User: A leucine on one of the target's helices sits among aromatic side chains from the binder. The target is a CHRD domain-containing protein from an Acidobacteriota bacterium, possibly just one domain of it, and the binder is a nanobody.

Target: MSNKFRYLIRVITFSFIAGIGVSAQTSLPAAYTSSSGSYILTLNSAGSESIKVKVDGSFTINSAGNDDTVKGTLLLSLNEETRLKIAGQMQGGSQSVPANITRSDVIGHFVKGTSCPTIRLAVEPLDLKTGGIEGRTGRLIFEFHETRDQMAELFCVWTRQINARKSRRGVVAAINKLMLGSQQ

Starting nanobody: QVQLVESGGGLVQAGGSLRLSCAASRRLFDNFNVAWFRQAPGKEREFVAKIRWSSGSTTYGDSVKGRFTISRDKGKNTVYLQMDSLKPEDTAVYYCAAIGYVPSDGGNDLVLYWGQGTQVTVSS

Predicted starting complex, target first:
């Protein structure tokens, strides 16, 4: 009586969301990623003033909460110009500037009234480090554009239910089940 | 370990020219960039110019475009910065840096090797 056998069968046959056409696949994570945007990261400088650098960013939703929040992964990408600017500010033993900054377990909140065809998600300012330098984001707005896949349709339903002040438990559960395995 | 030695700095009148040199202690690899940075008194160190060692492809900072030229001589393992039409605001310590790219998750990290710097002073 193997718990692994029951888990595998459940993952393979996960297609119970009526009318949405959920595909049951044993090993594929389901995730929902924003379009890429341009953002400002403010870094503490070894000098007297902070510096501001441009980064590209996206947000990947990994789970949905019953409090109408999401949890996900922030990816900030630094082009060579930005990395060279950061390198000019480095002191001490740190001589490496990473190409990306990734932050897991980031909380996102829907912008009031948002829904399809473009869902806007806000991430409140975050503290982070790159190249040994402390930095901080501003409030970040990520855009999720309507697509024909099942995850995008579930988010359209969720945001419409939020706006209509209807129960969201069913759609939140469906989203999280579809995302099963993406958190390994 | 790469060691870099800058030379060619000094005092020059505004409108004048200088040529800086950056000699490496050993052969540079094809995936290196070599760059010049500068730091004026009380200011942050800023990017000036870079050259890709393998291709000779160059990039310049906005404040020096059209006035400065970076070049390299593979046979001498040396990078040059020709500075023309110098202005008092070009006064700084100029640093040579060798820039390596190390694969990491999601891209290539920059790893830098710095020279000791050479002083350039532009009088009005």
């Amino acid at each position: 009586m193997s718990n692994k056998f029951r888990y595998l069968i459940r993952v393979i046959t996960f297609s119970f969301i009526a009318g949405i056409g959920v595909s049951a696949q044993t090993s594929l994570p389901a995730a929902y990623t924003s379009s890429s945007g341009s953002y400002i990261l403010t870094l503490n400088s070894a000098g007297s003033e902070s510096i501001k650098v441009k980064v590209d960013g996206s947000f990947t939703i990994n789970s949905a909460g019953n409090d109408d929040t999401v949890k996900g992964t922030l990816l900030l990408s630094l082009n060579e110009e930005t990395r060279l600017k950061i390198a000019g500010q480095m002191q001490g033993g740190s001589q490496s500037v990473p190409a990306n900054i990734t932050r897991s377990d980031v909380i996102g909140h829907f912008v009031k009234g948002t829904s399809c065809p473009t869902i806007r998600l806000a991430v409140e300012p975050l503290d982070l480090k790159t190249g040994g330098i402390e930095g901080r984001t501003g409030r970040l707005i990520f855009e999720f554009h309507e697509t024909r896949d099942q995850m995008a349709e579930l988010f359209c339903v969720w945001t419409r239910q939020i706006n209509a002040r209807k129960s969201r438990r069913g759609v939140v559960a469906a989203i999280n089940k579809l995302m099963l395995g993406s958190q390994q | 370990q790469v060691q870099l030695v800058e030379s060619g700095g000094g005092l020059v009148q505004a409108g004048g020219s200088l040529r800086l040199s950056c000699a490496a202690s050993r052969r540079l690899f094809d995936n290196f960039n070599v760059a010049w940075f500068r730091q004026a008194p009380g200011k942050e160190r800023e990017f000036v110019a870079k050259i890709r060692w393998s291709s000779g492809s160059t990039t310049y900072g906005d404040s020096v475009k059209g006035r400065f030229t970076i070049s390299r001589d593979k046979g001498k393992n040396t990078v040059y910065l020709q500075m023309d039409s110098l202005k008092p605001e070009d006064t700084a310590v100029y640093y040579c840096a060798a820039i390596g790219y190390v694969p990491s998750d999601g891209g290539n990290d920059l790893v830098l090797y710095w020279g000791q710097g050479t002083q350039v002073t532009v009088s009005s």

How do they meet?

Model: All structures and outcomes here come from computation rather than experiment. With each chain numbered sequentially, that leucine is target Leu84, touched by the nanobody's framework residues Phe37 and Phe47. Nearby, target Glu80 forms a salt bridge with CDR2 Lys50. CDR3 pairs with the target strand at Gln95 and Val97 and reaches the loop from Pro98 to Ala99.

User: Should Gly100Arg, in CDR3, go into the affinity-maturation round?

Model: Yes; it seems to boost predicted binding, and becomes the running best. Neither side chain steadily touches the target, and binder Arg45 loses a backbone hydrogen bond to target Gln89, so the contacts don't explain the gain.

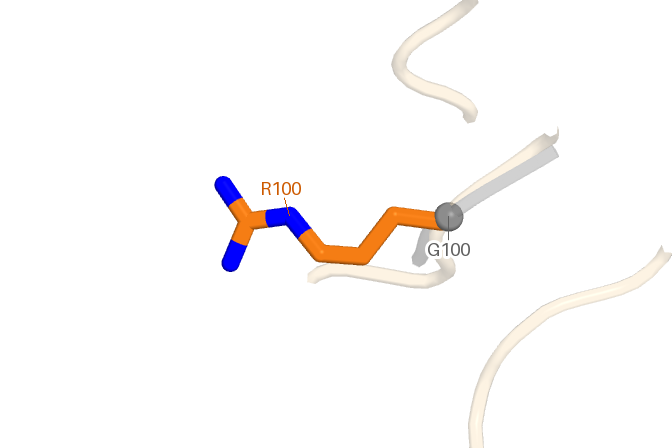
Gly100Arg, with no target residue near enough to draw; close-ups show old side chains gray, new ones orange and target residues blue. Here and below, any dashes link polar atoms that lie close in one sampled model; only those that persist from model to model count as bonds in the text.

User: What is your best estimate of how Asn108Trp, also in CDR3, affects binding?

Model: It weakens it greatly, by this estimate, so the running best stands. Asn108 makes a backbone hydrogen bond with target Arg83, while the mutant has no reliably modelled placement. The large indole ring may not fit there.

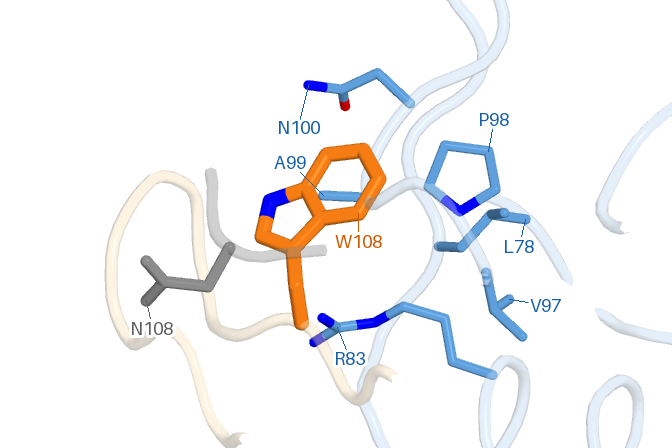
Asn108Trp overlaid on the earlier pose, near target Arg83 and Val97 to Asn100.

User: Does the nanobody bind better with Tyr101Phe?

Model: No, worse, as predicted, and the swap is dropped. CDR3 Tyr101 both touches and hydrogen-bonds to target Glu80. Phenylalanine keeps the touch but lacks the hydroxyl, so the missing bond probably accounts for the loss.

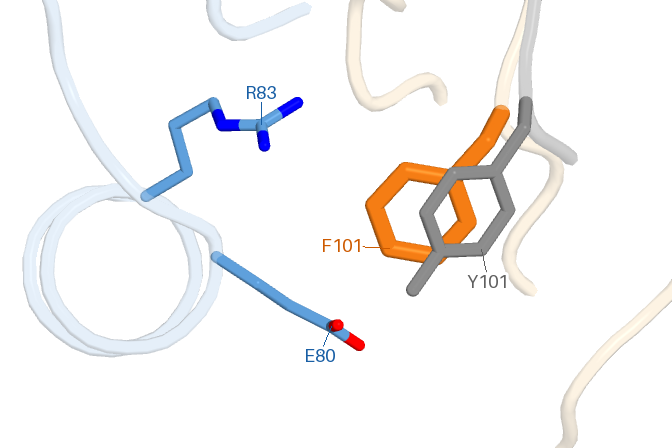
Tyr101Phe beside target Glu80 and Arg83.

User: Rank Tyr101Gln plus Asp109Thr against the running best: which binds more strongly?

Model: The running best is predicted stronger, and stays. Gln101 only grazes target Glu80, without tyrosine's hydrogen bond. Thr109 still rests on target Pro98 but loses aspartate's hydrogen bond to the Ala99 backbone. Both swaps are polar, yet shorter reach or different geometry may keep them from bonding. Either could cause the drop.

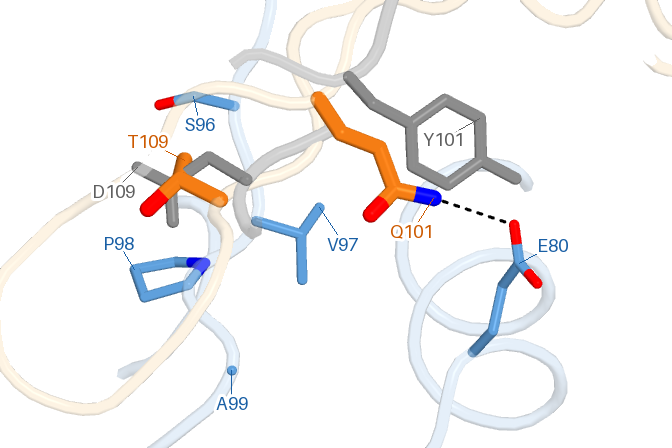
Tyr101Gln and Asp109Thr with target Glu80, Pro98 and Ala99.

User: Suppose I introduce Asn108Tyr and Leu110Met. What happens to binding?

Model: Predicted binding falls sharply, and the pair is rejected. In the running best, both positions contact target Arg83, and Leu110 pairs its backbone with target Val97. The mutant settles into no dependable pose. Another large ring at 108 is suspect, but this mutant cannot separate the swaps.

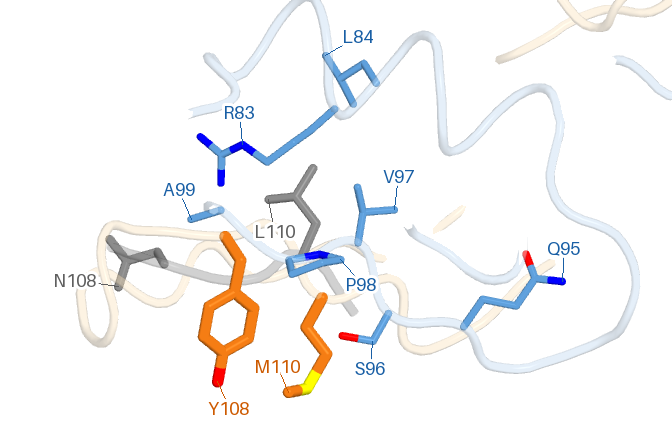
Asn108Tyr and Leu110Met overlaid on the earlier pose, near target Arg83, Leu84 and Val97.

User: Should Leu110Ser go into the maturation round?

Model: No; it seems to undermine predicted binding severely, leaving no trustworthy complex. Leucine lies against target Arg83, whose side chain has a greasy stem. Small, polar serine probably cannot fill that space, even though its backbone could in principle still pair with target Val97.

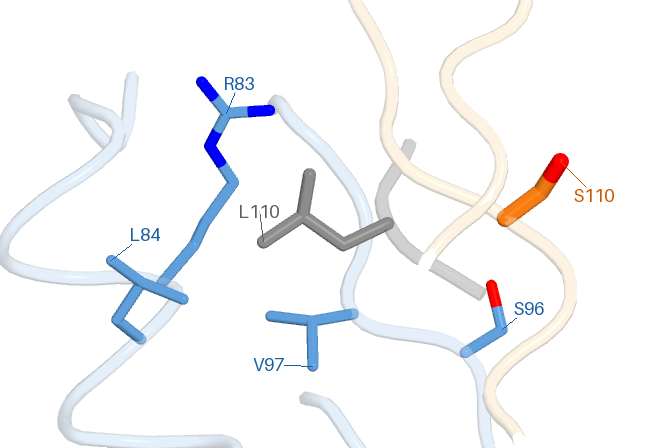
Leu110Ser overlaid on the earlier pose, near target Arg83, Leu84 and Val97.

User: Would Asn108Asp with Asp109Tyr strengthen, weaken or preserve binding?

Model: Weaken it, by this estimate, so neither is kept. Asp108 forms a salt bridge with target Arg83 and pairs backbones with Ala99. Tyr109 lies on target Ser96 and Pro98, and binder Val111 also meets Ser96. However, the bond from position 109 to target Ala99 disappears, as does a backbone bond between binder Asp105 and target Asn100. Those losses may outweigh the new contacts.

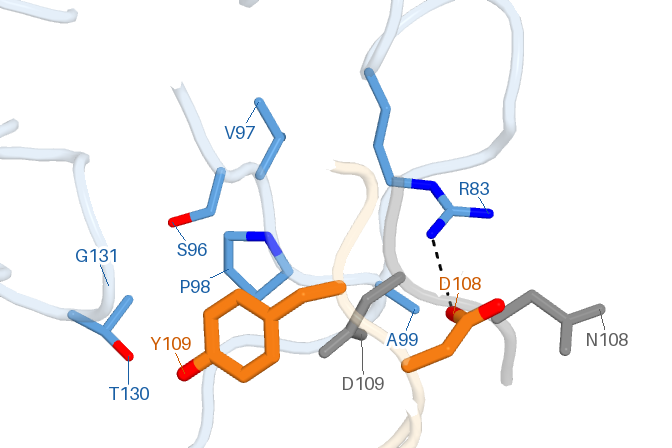
Asn108Asp and Asp109Tyr with target Arg83, Ser96, Pro98 and Ala99.

User: Does the nanobody bind better with Leu110Met alone?

Model: Yes, better in the prediction, and this is the new running best. Methionine keeps the contacts with target Arg83 and Val97 and also reaches Leu84, perhaps because its unbranched chain bends to fit. Elsewhere, binder Arg45 regains its bond to target Gln89, Lys50 replaces Tyr101 in pressing against target Glu80, and Asp105 loses its bond to target Asn100. This result points to Tyr108 as the trouble in the earlier pair.

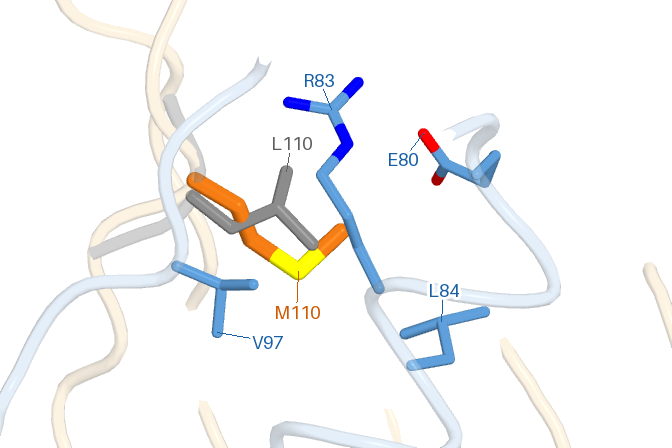
Leu110Met with target Glu80, Arg83, Leu84 and Val97.

User: Which binds more strongly, Ile99Phe with Gly106Thr or the running best?

Model: The running best, by a wide predicted margin, so it stays. In CDR3, Ile99 just brushes target Leu84, and Gly106 makes a backbone hydrogen bond with target Asn100. The mutant cannot be placed with confidence. Phenylalanine might crowd the helix, or threonine might forbid a bend that glycine allows.

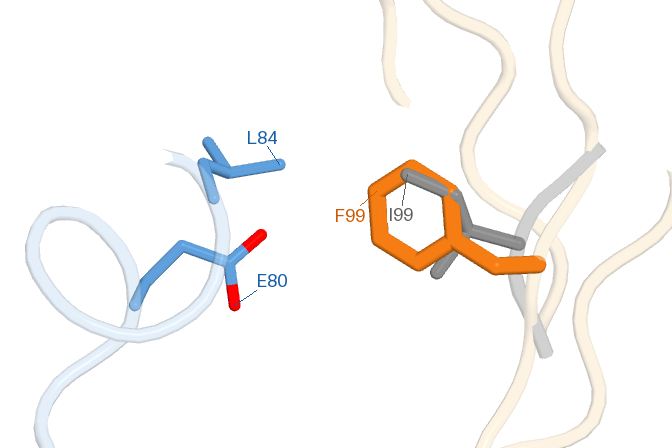
Ile99Phe overlaid on the earlier pose, near target Glu80 and Leu84.

User: What happens to binding if I introduce Gly107Asp and Val111Phe?

Model: Predicted binding decreases, and both are left out. Glancing contacts become firmer, with Asp107 against target Ala99 and Phe111 against target Ser96, so the contacts don't explain the decline. Losing glycine might strain CDR3, but neither swap is isolated.

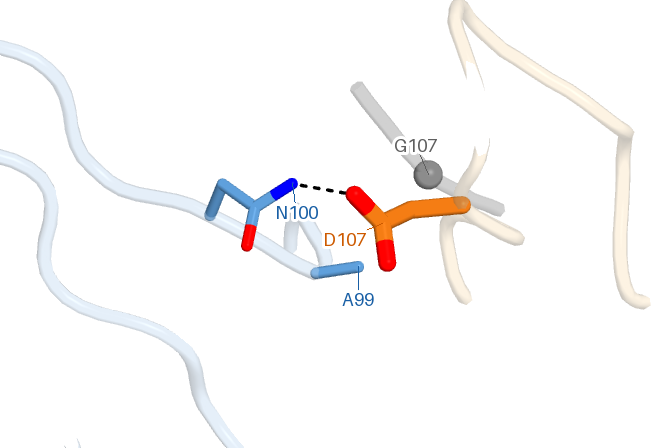
Gly107Asp beside target Ala99 and Asn100.

User: Should Asn108Pro go into the maturation round?

Model: Optional; predicted binding seems unaffected, and the running best keeps asparagine. Proline preserves the backbone hydrogen bond with target Arg83. That suggests the bond uses the carbonyl at 108, which a compact residue can present without asparagine's amide.

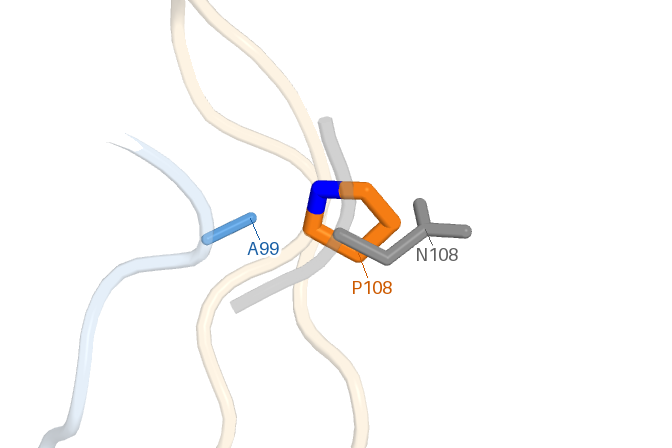
Asn108Pro beside target Ala99.

User: What is your best estimate for Asp105Tyr?

Model: Much weaker binding, by this estimate, so it is discarded. CDR3 Asp105 only skims target Asn100 in the running best, yet the mutant has no convincing docked arrangement. That light contact explains little; the added bulk or lost charge may disturb the loop.

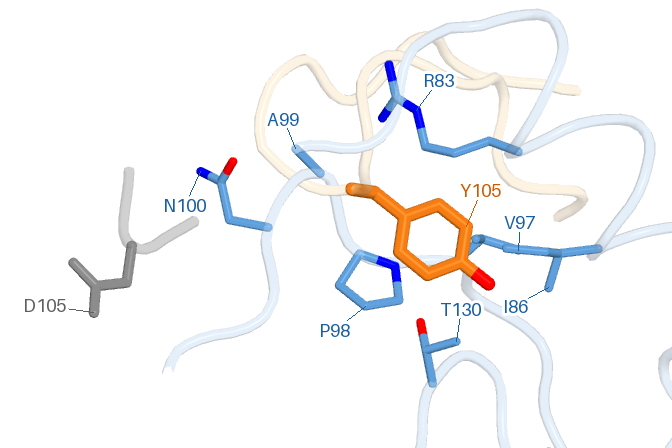
Asp105Tyr overlaid on the earlier pose, near target Arg83, Ile86 and Asn100.

User: Does the nanobody bind better with Leu112Asp?

Model: No, far worse in the prediction, and the running best holds. CDR3 Leu112 rests on target Ala87 and pairs backbones with Gln95, whereas the mutant finds no reliable pose. Burying a carboxylate against this nonpolar surface is probably costly.

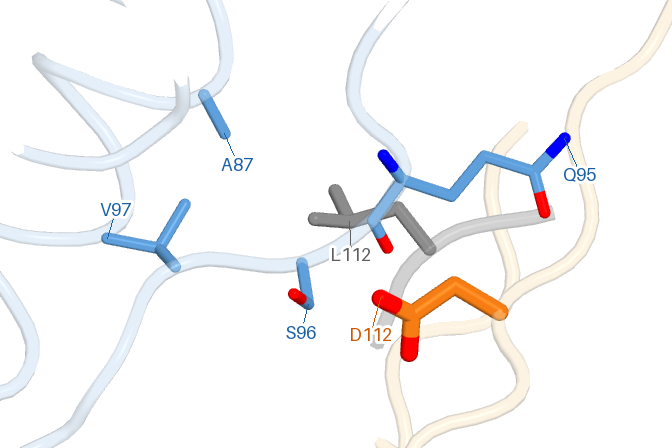
Leu112Asp overlaid on the earlier pose, near target Ala87, Gln95 and Val97.

User: How does Phe29Ser with Leu112Phe rank against the running best?

Model: The mutant appears stronger in the prediction, and takes over as the running best. Phe112 keeps leucine's contacts, extends to target Leu84, Met90 and Val97, and adds a backbone hydrogen bond with Ser94. Binder Asp105 regains its bond to target Asn100, while Arg45 loses its bond to Gln89 and Lys50 sits less snugly on Glu80. Position 29, in CDR1, has no lasting target contact either way. The ring plausibly fills a hydrophobic hollow between helix and strand, although a contribution from Ser29 cannot be excluded.

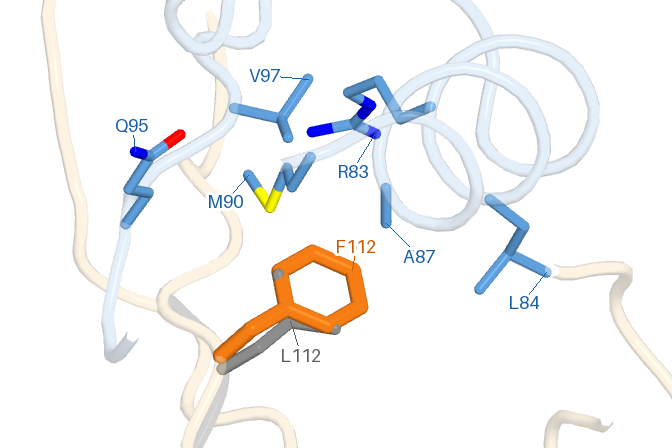
Leu112Phe among target Leu84, Ala87, Met90, Gln95 and Val97.

User: Suppose I introduce Ile99Pro and Asn108Leu. What happens to binding?

Model: Predicted binding drops steeply, so neither is adopted. Ile99 lightly touches target Leu84 and Asn108 bonds to target Arg83, but the mutant yields no credible placement. Proline could distort the base of CDR3, or leucine could fit poorly at 108; their effects cannot be separated.

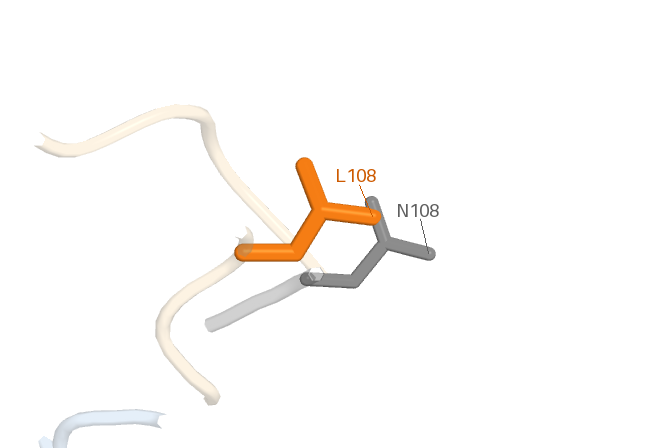
Asn108Leu, with no target residue near enough to draw.

User: Which design comes out best overall?

Model: The one carrying Phe29Ser, Gly100Arg, Leu110Met and Leu112Phe. It is predicted to bind far better than the start, with moderate confidence in its modelled interface.

Final nanobody: QVQLVESGGGLVQAGGSLRLSCAASRRLSDNFNVAWFRQAPGKEREFVAKIRWSSGSTTYGDSVKGRFTISRDKGKNTVYLQMDSLKPEDTAVYYCAAIRYVPSDGGNDMVFYWGQGTQVTVSS

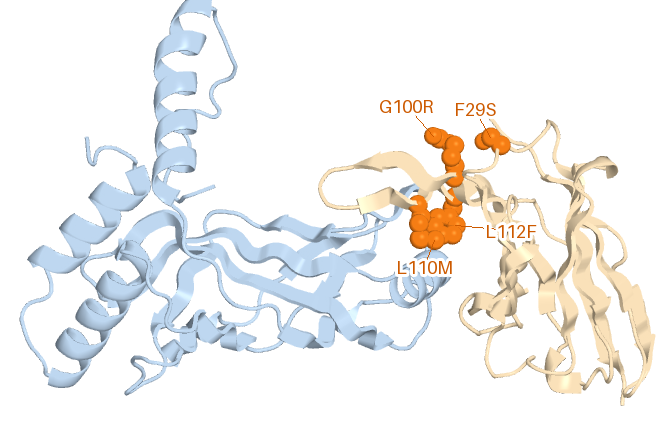
The final complex, target pale blue and nanobody pale orange, with side chains that differ from the start as orange spheres.

User: What does this target want from a binder?

Model: The predictions favor hydrophobic coverage around target Leu84, Ala87, Met90 and Val97. Framework Phe37 and Phe47 cover the helix, while CDR3 does best with flexible methionine at 110 and, apparently, phenylalanine at 112, both pairing their backbones with the target strand. Serine at 110 and aspartate at 112 are strongly disfavored.

Around that patch, the favored design meets target Glu80 with Lys50 and the Tyr101 hydroxyl, Arg83 with the backbone of a compact asparagine or proline at 108, and Ala99 with Asp109. Arg100 is favored without any steady contact. The predictions argue against large rings at 105 and 108 and, less certainly because those swaps come in pairs, against replacing binder Ile99, Gly106 or Gly107.